# Reading a binding site: a minibinder against a DUF2173 family protein

The target is a DUF2173 family protein from Pseudomonadota, and the binder is a 69-residue minibinder. Everything here, structures and binding effects alike, is computed; nothing has been measured.

Target sequence: MDLQKLMELPGALAAFTYSDRGDLQAHELREGTEITPQMLDLLSRSCVANLAIAGMEARGWEAVTGQSGFQPLKGFSVVGLEWSVVVNGNSGVVIRNRDVDYEAAFAALQVA

Starting binder sequence: MNYDELKNEIIEILKEAAKKKKYTEMVEKIEDVLEKHGVPVVSYVIAVSEDNITADIEIKGVLLSIYSQ

Structure prediction before any mutation:
Amino acid sequence: MDLQKLMELPGALAAFTYSDRGDLQAHELREGTEITPQMLDLLSRSCVANLAIAGMEARGWEAVTGQSGFQPLKGFSVVGLEWSVVVNGNSGVVIRNRDVDYEAAFAALQVA
Amino acid sequence: MNYDELKNEIIEILKEAAKKKKYTEMVEKIEDVLEKHGVPVVSYVIAVSEDNITADIEIKGVLLSIYSQ
Repeated sequence: MDLQKLMELPGALAAFTYSDRGDLQAHELREGTEITPQMLDLLSRSCVANLAIAGMEARGWEAVTGQSGFQPLKGFSVVGLEWSVVVNGNSGVVIRNRDVDYEAAFAALQVA
Repeated sequence: MNYDELKNEIIEILKEAAKKKKYTEMVEKIEDVLEKHGVPVVSYVIAVSEDNITADIEIKGVLLSIYSQ
């Protein structure tokens, strides 16, 4: 994942990668941002947890309803008060809500 | 608060966004619905799959899990 390309998204404050266990691996921060590496490390664990919950829910709903299309998850976003985290795989970008383009963010995360 | 009405309004927003792939507009509409129903603004999770969008919104300790079916 090219973190510098993620940082080119309008309003991007931080871009990061993390392990399957939720350990922060690599990151880029916009100069002067309020985002810290400690916050990204916490976000990384939160992202693993959110993906695990969403995955269990998707599997459960397919089993109960008999419908397909809940899996696989392509990505998710945690929408906060002032910024959002957009995630695909083990990569994420933190974007200020007033500037966020979720479509562009998901597309950038999907492009290798 | 009328949770059934809130849920149904969000379902329609998710269905539209799943068809159009317009997630930014979706988030704006979700926030309008939450405000209309007096829901305090908190963080929530949007998950995207090929054919479905889900929204997990916690309101006063109750998690609403909503799917675009």

The site poses a mixed chemical problem. The target's strand from K74 to V79 offers backbone for pairing. Beside it lie the aromatic residues W61 and F70, but also the acid E57 and the base K74. A further helix presents Y102, E103 and F106. The starting binder lays a strand (residues 44 to 48) along the target's strand, sets E50 against K74, rests Y67 on W61 and F70, and uses Y23 and T24 on the far helix. A good binder must satisfy greasy, polar and charged neighbors at once. Each step below tests edits on the current lead, the best design so far.

## Step 1: positions 52 and 65

Q: The edits are N to H at position 52 and S to N at position 65. In the starting design, loop residue N52 packs on the target's F70, while strand residue S65 only grazes the target's E57. Do these edits bring about stronger binding than the start?

A: Yes, much stronger binding is predicted, and both edits are carried forward. H52 hydrogen-bonds to the target's Q67 and packs on G69 and F70. N65 hydrogen-bonds to E57 and W61. The likely reason is that two polar side chains find polar partners, though their shares can't be separated.

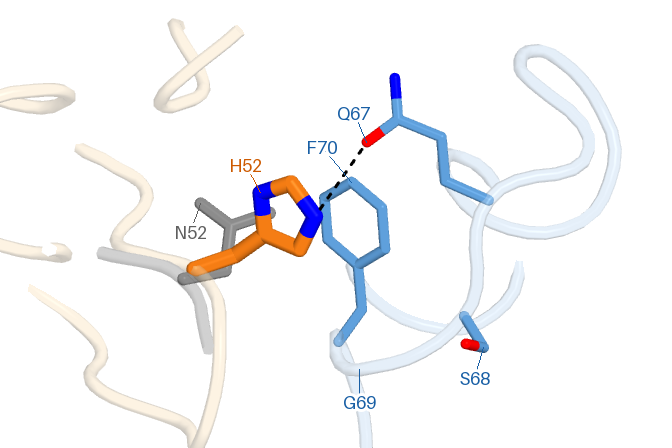
N to H at position 52, with the target's Q67, S68, G69 and F70; the old side chain is gray, the new one orange and the target's residues blue. The close-ups each come from a single predicted structure, whose polar contacts are dashed; some don't hold up in repeat predictions, and the text doesn't count them.

## Step 2: positions 52 and 65

Q: Now H goes to L at position 52 and N to E at position 65. H52 bonds to the target's Q67 and packs on G69 and F70; N65 bonds to E57 and W61. Is this a neutral change as far as binding goes?

A: No, it's predicted to be strongly detrimental, so the current lead stays. L52 still packs on F70 but can't hydrogen-bond to Q67, and E65 sits near E57 with the same negative charge. Lost polar contact and charge repulsion probably both matter.

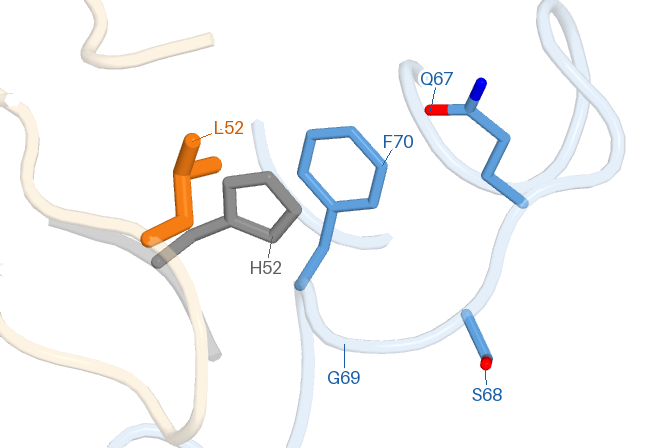
H to L at position 52, beside the target's Q67, S68, G69 and F70.

## Step 3: positions 44 and 50

Q: The edits are Y to P at position 44 and E to K at position 50. Y44, on the binder's first strand, pairs with the target's V79 through backbone and packs on it; E50, in a loop, forms a salt bridge with K74. Say whether the pair raises binding.

A: It doesn't; predicted binding falls far below the current lead, which stays. P44 is still modelled pairing with and packing on V79. K50 turns to G69, making a backbone bond there. A plausible cause is that lysine brings positive charge toward the target's own lysine, K74.

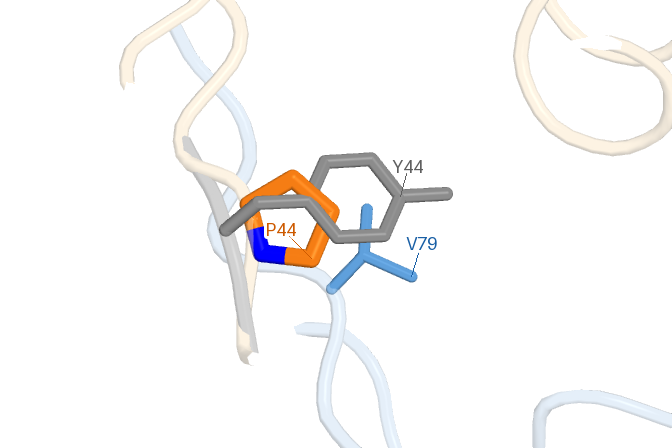
Y to P at position 44, with the target's V79.

## Step 4: positions 52 and 65

Q: H goes to N at position 52 and N to K at position 65. H52 holds the target's Q67, G69 and F70; N65 holds E57 and W61. Do these edits bring about stronger binding than the current lead?

A: No, binding is predicted to weaken greatly, and the lead stays. K65 gains a salt bridge with E57, yet N52 keeps only F70 and a backbone bond to G69. The new salt bridge apparently doesn't repay what is lost, perhaps chiefly the bond to Q67.

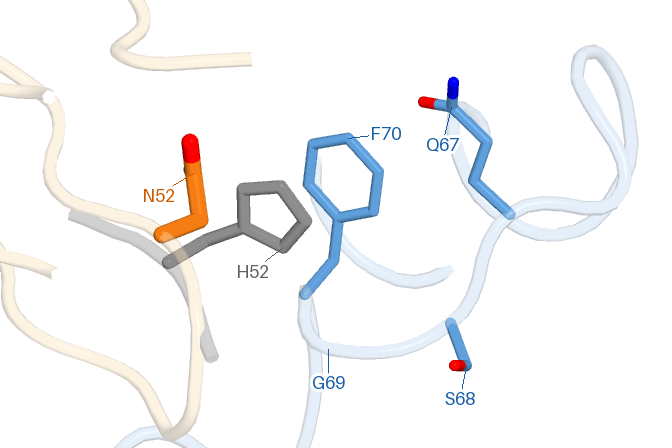
H to N at position 52, with the target's Q67, S68, G69 and F70.

## Step 5: positions 65 and 67

Q: The edits are N to P at position 65 and Y to A at position 67. N65 bonds to the target's E57 and W61, and its strand neighbor Y67 packs on W61, T65 and F70. Is this a neutral change as far as binding goes?

A: Yes, about neutral by prediction; the current lead stays. P65 only grazes E57 and W61, while A67 keeps W61 and F70 but loses T65. Elsewhere, H52 adds a bond to the backbone of S68 and T54 packs on F70. These gains may offset the losses, but the contacts don't settle it.

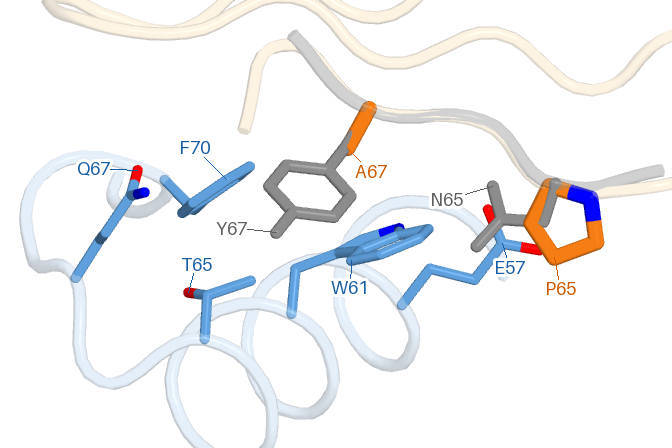
Y to A at position 67 and N to P at position 65, with the target's E57, W61, T65, Q67 and F70.

## Step 6: positions 54 and 67

Q: T goes to D at position 54 and Y to W at position 67. T54, on the binder's second strand, lies lightly against the target's W61 and F70; Y67 packs on W61, T65 and F70. Say whether this raises binding.

A: It doesn't; it is predicted to lower it, and the lead stays. W67 keeps every Y67 contact and adds Q67. D54 bonds to W61 but sits close to E57, so repulsion between the two acids is a reasonable suspect.

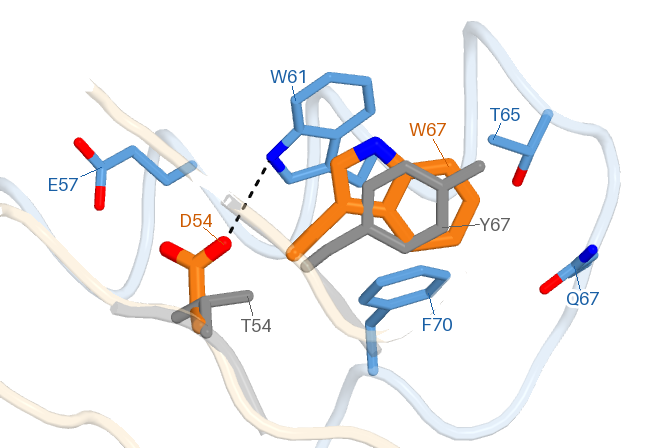
Y to W at position 67 and T to D at position 54, with the target's E57, W61, T65, Q67 and F70.

## Step 7: positions 52 and 65

Q: The edits are H to G at position 52 and N to K at position 65. As before, H52 holds the target's Q67, G69 and F70, and N65 holds E57 and W61. Does the pair bring about stronger binding than the current lead?

A: No, much weaker binding is predicted; the lead stays. K65 again forms a salt bridge with E57, but G52 merely grazes G69. Glycine has no side chain with which to replace histidine's contacts, which probably costs more than the salt bridge returns.

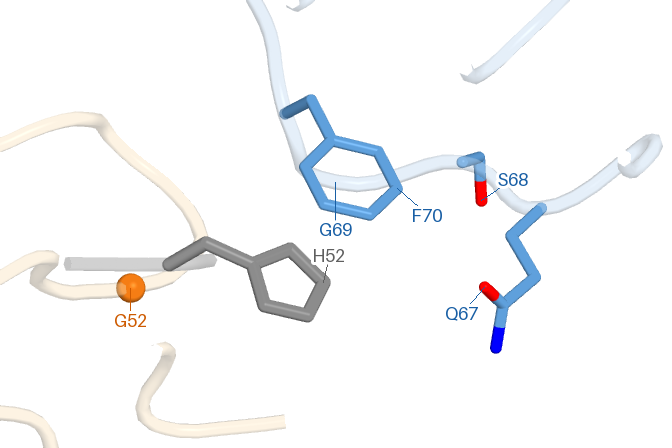
H to G at position 52, with the target's Q67, S68, G69 and F70.

## Step 8: positions 46 and 54

Q: I goes to V at position 46 and T to I at position 54. I46 pairs with the target's S77 through backbone; T54 lies lightly against W61 and F70. Is this a neutral change as far as binding goes?

A: No, it's predicted to be beneficial, and both edits are carried forward. V46 keeps the backbone pairing. I54 packs on E57, A58, W61 and F70, and the binder's V27 now reaches V79. More greasy contact beside the aromatics is the likely gain, although the two edits aren't tested apart.

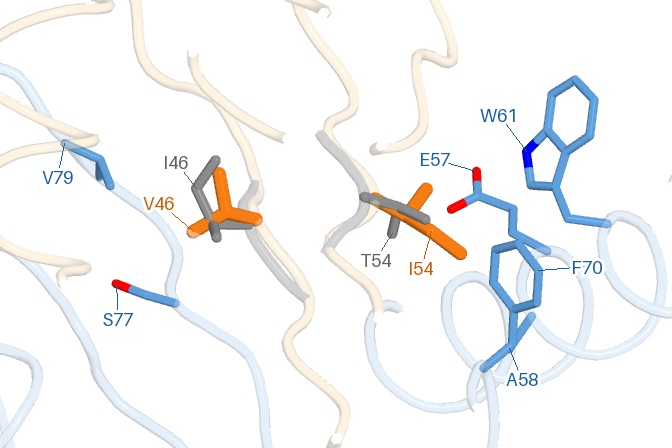
T to I at position 54 and I to V at position 46, with the target's E57, A58, W61, F70, S77 and V79.

## Step 9: positions 45 and 50

Q: The edits are V to I at position 45 and E to D at position 50. V45 sits lightly against the target's N50, F76, S77 and V78; E50 forms the salt bridge with K74. Say whether they raise binding.

A: They don't; predicted binding is about flat, and the lead stays. I45 packs on V78, while the shorter D50 only grazes G69, P72 and K74. D50 does keep the negative charge, which may be why the weakened contact costs little.

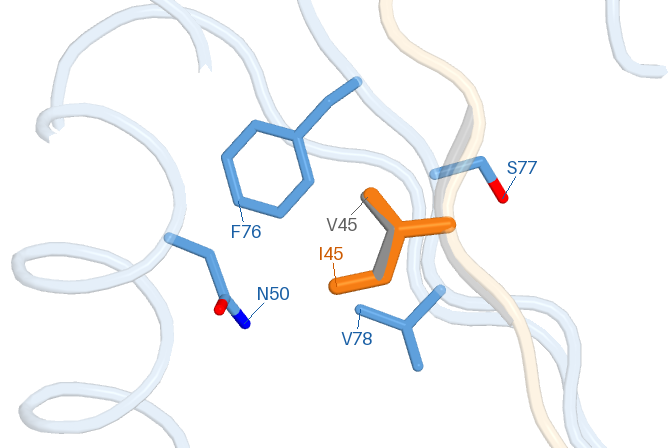
V to I at position 45, with the target's N50, F76, S77 and V78.

## Step 10: positions 50 and 67

Q: E goes to D at position 50 again, now with Y to P at position 67. E50 bridges to the target's K74; Y67 packs on W61, T65 and F70. Does this bring about stronger binding than the current lead?

A: No, weaker binding is predicted, and the lead stays. P67 keeps W61 and F70 but loses T65, and the binder's D51 loses its backbone bond to G69. Since E to D is part of a flat pair in step 9, proline is the likelier cause.

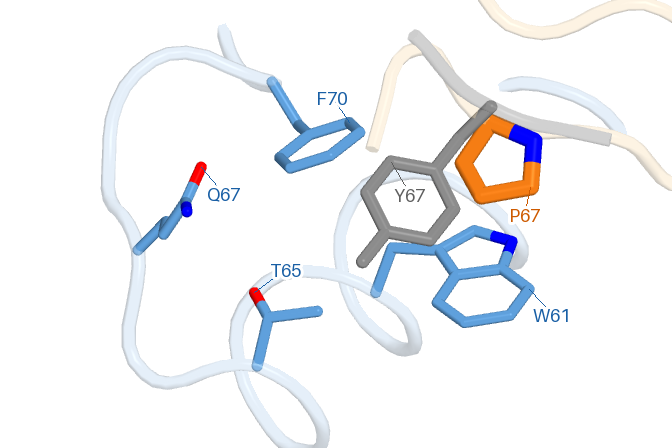
Y to P at position 67, with the target's W61, T65, Q67 and F70.

## Step 11: positions 44 and 67

Q: The edits are Y to F at position 44 and Y to P at position 67. Y44 pairs with and packs on the target's V79; Y67 packs on W61, T65 and F70. Is this a neutral change as far as binding goes?

A: No, it's predicted to be detrimental; the lead stays. F44 keeps both V79 contacts, whereas P67 again loses T65. Yet A67 loses T65 in step 5 without a clear penalty, so contacts alone don't explain the drop.

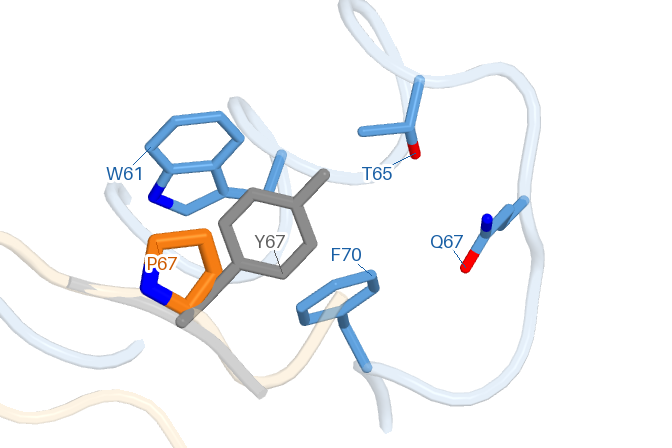
Y to P at position 67, with the target's W61, T65, Q67 and F70.

## Step 12: positions 8 and 44

Q: N goes to K at position 8, on the binder's first helix, and Y to F at position 44. N8 has no steady target contact; Y44 pairs with and packs on the target's V79. Say whether this raises binding.

A: It doesn't; predicted binding is about flat, and the lead stays. K8 finds no steady partner either, and F44 keeps both V79 contacts. Tyrosine's hydroxyl at position 44 therefore seems dispensable.

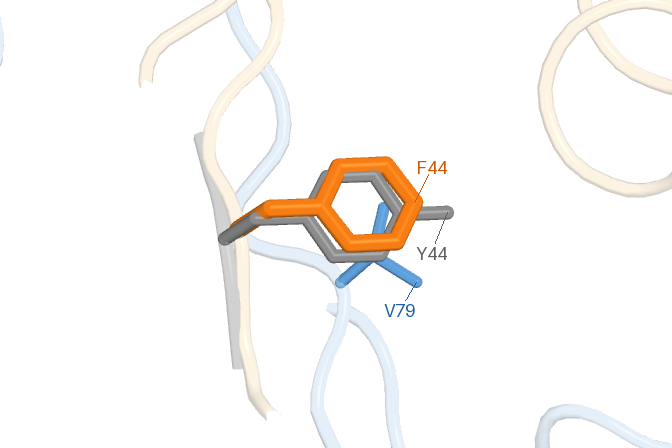
Y to F at position 44, with the target's V79.

## Step 13: positions 24 and 52

Q: The edits are T to N at position 24 and H to S at position 52. T24, on the second helix, bonds to the target's Y102 backbone and to E103; H52 holds Q67, G69 and F70. Do they bring about stronger binding than the current lead?

A: No, binding is predicted to weaken greatly; the lead stays. N24 gains a bond to D101 but its side chain no longer bonds to E103. S52 bonds to the backbone of G69 and still packs on F70, but loses Q67, a loss shared by every earlier replacement of H52.

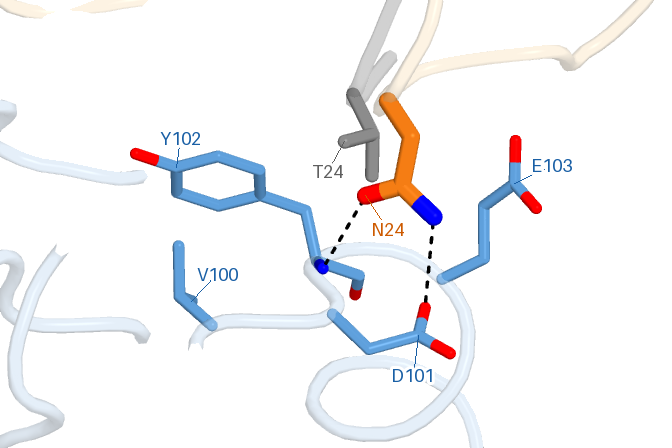
T to N at position 24, with the target's V100, D101, Y102 and E103.

## Step 14: positions 44 and 51

Q: Y goes to H at position 44 and D to N at position 51. Y44 pairs with and packs on the target's V79; loop residue D51 does the same with G69. Is this a neutral change as far as binding goes?

A: No, it's predicted to be detrimental, and the lead stays. H44 and N51 keep all those contacts, and only H52's packing on G69 disappears. The contacts don't explain the size of the drop.

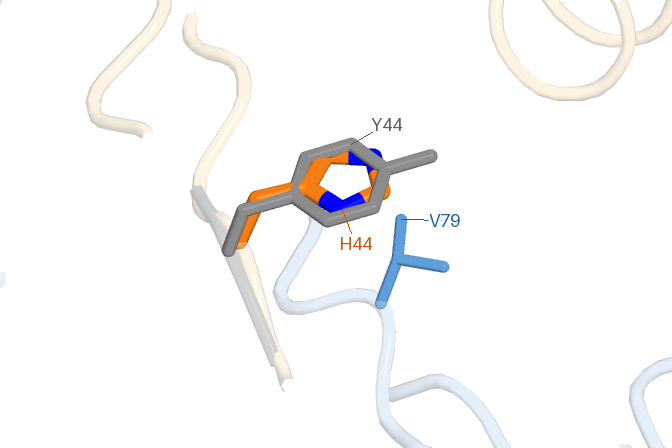
Y to H at position 44, with the target's V79.

## Step 15: positions 56 and 65

Q: The edits are D to S at position 56 and N to Q at position 65. D56 sits near the target's E57, like charge to like; N65 bonds to E57 and W61. Say whether they raise binding.

A: They don't; predicted binding is about flat, and the lead stays. S56 swaps the repulsion for a hydrogen bond to E57, while Q65 keeps E57 but loses the bond to W61. A gain and a loss may cancel.

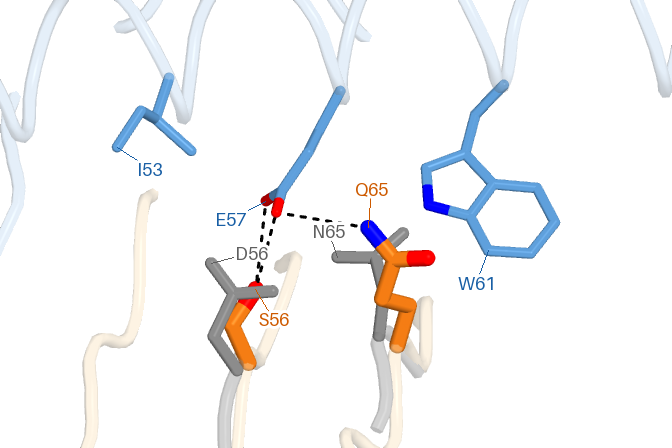
N to Q at position 65 and D to S at position 56, with the target's I53, E57 and W61.

## Step 16: positions 44 and 50

Q: Y goes to R at position 44 and E to R at position 50. Y44 pairs with and packs on the target's V79; E50 bridges to K74. Does this bring about stronger binding than the current lead?

A: No, much weaker binding is predicted, and the lead stays. Neither arginine can be placed reliably, so no new contact can be claimed. Positive charge at position 50, facing K74, is a plausible part of the trouble.

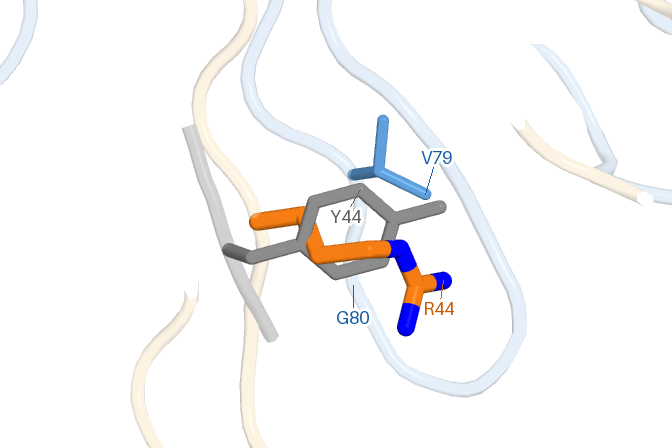
Y to R at position 44, with the target's V79 and G80.

## Step 17: positions 46 and 50

Q: The edits are V to S at position 46 and E to K at position 50. V46 pairs with the target's S77 through backbone; E50 bridges to K74. Is this a neutral change as far as binding goes?

A: No, it's predicted to be strongly detrimental; the lead stays. S46 keeps the pairing and even adds a side-chain bond to S77. K50 only grazes G69, P72 and K74, and its charge again matches K74's, the likelier fault.

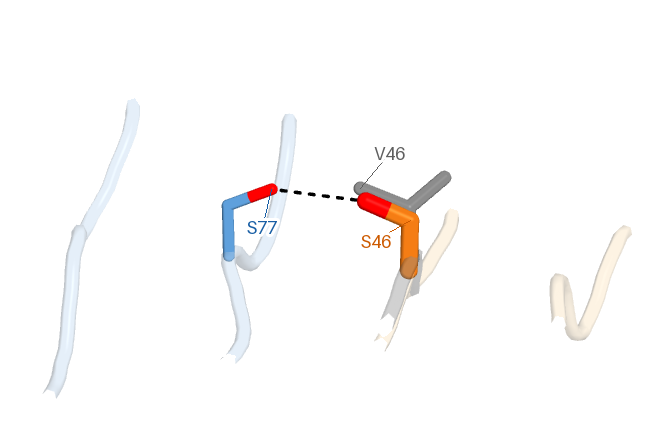
V to S at position 46, with the target's S77.

## Step 18: positions 47 and 67

Q: A goes to Y at position 47 and Y to L at position 67. A47, on the first strand, lies lightly against the target's A54, L73, G75 and F76; Y67 packs on W61, T65 and F70. Say whether this raises binding.

A: It doesn't; it is predicted to lower it, and the lead stays. Y47 packs on N50, A54 and F76, and L67 keeps W61 and F70 but not T65. Meanwhile H52 trades its bond to Q67 for one to the backbone of S68. That disturbed polar contact may outweigh the added packing.

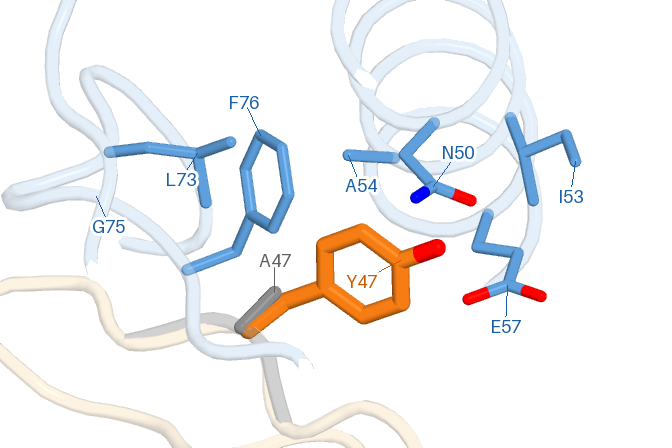
A to Y at position 47, with the target's N50, I53, A54, E57, L73, G75 and F76.

## The best design and what the site wants

The best design is the lead set in step 8. It carries H52, N65, V46 and I54, and is predicted to bind far better than the start.

Final binder sequence: MNYDELKNEIIEILKEAAKKKKYTEMVEKIEDVLEKHGVPVVSYVVAVSEDHIIADIEIKGVLLNIYSQ

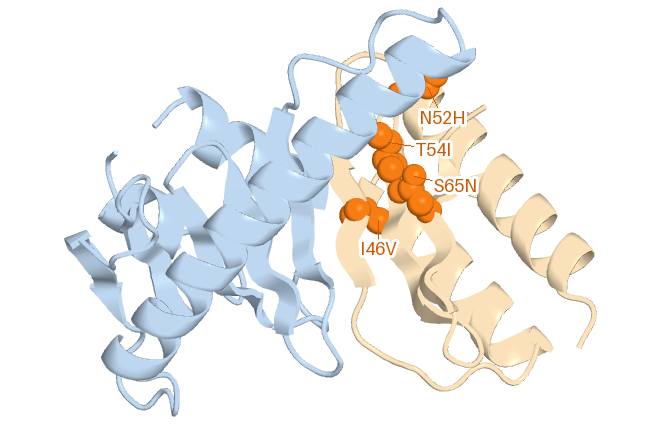
The whole final complex, target pale blue and binder pale orange, with the side chains that differ from the start as orange spheres.

The predictions favor histidine at position 52, where it can bond to the target's Q67 and pack on F70. Leucine, asparagine, glycine and serine all come with large predicted losses, though always beside a second edit. At position 50 they favor an acid facing K74: aspartate appears tolerable, while lysine and arginine accompany large drops.

Position 54 seems to want a greasy side chain against W61 and F70, and an acid there risks repulsion from E57. Position 65 is more forgiving: asparagine suits it, and glutamine and proline occur in flat pairs. Glutamate adds like charge near E57, and lysine's salt bridge there never rescues a lost H52.

Tyrosine remains the safest choice at position 67. Proline looks unfavorable, tryptophan and leucine appear only in weaker pairs, and alanine in a flat one. Along the first strand, backbone pairing with the target matters but isn't sufficient: at position 44, phenylalanine matches tyrosine, while proline and histidine keep the pairing in designs that still fall behind. On the far helix, T24 is best left alone until an edit there is tested by itself.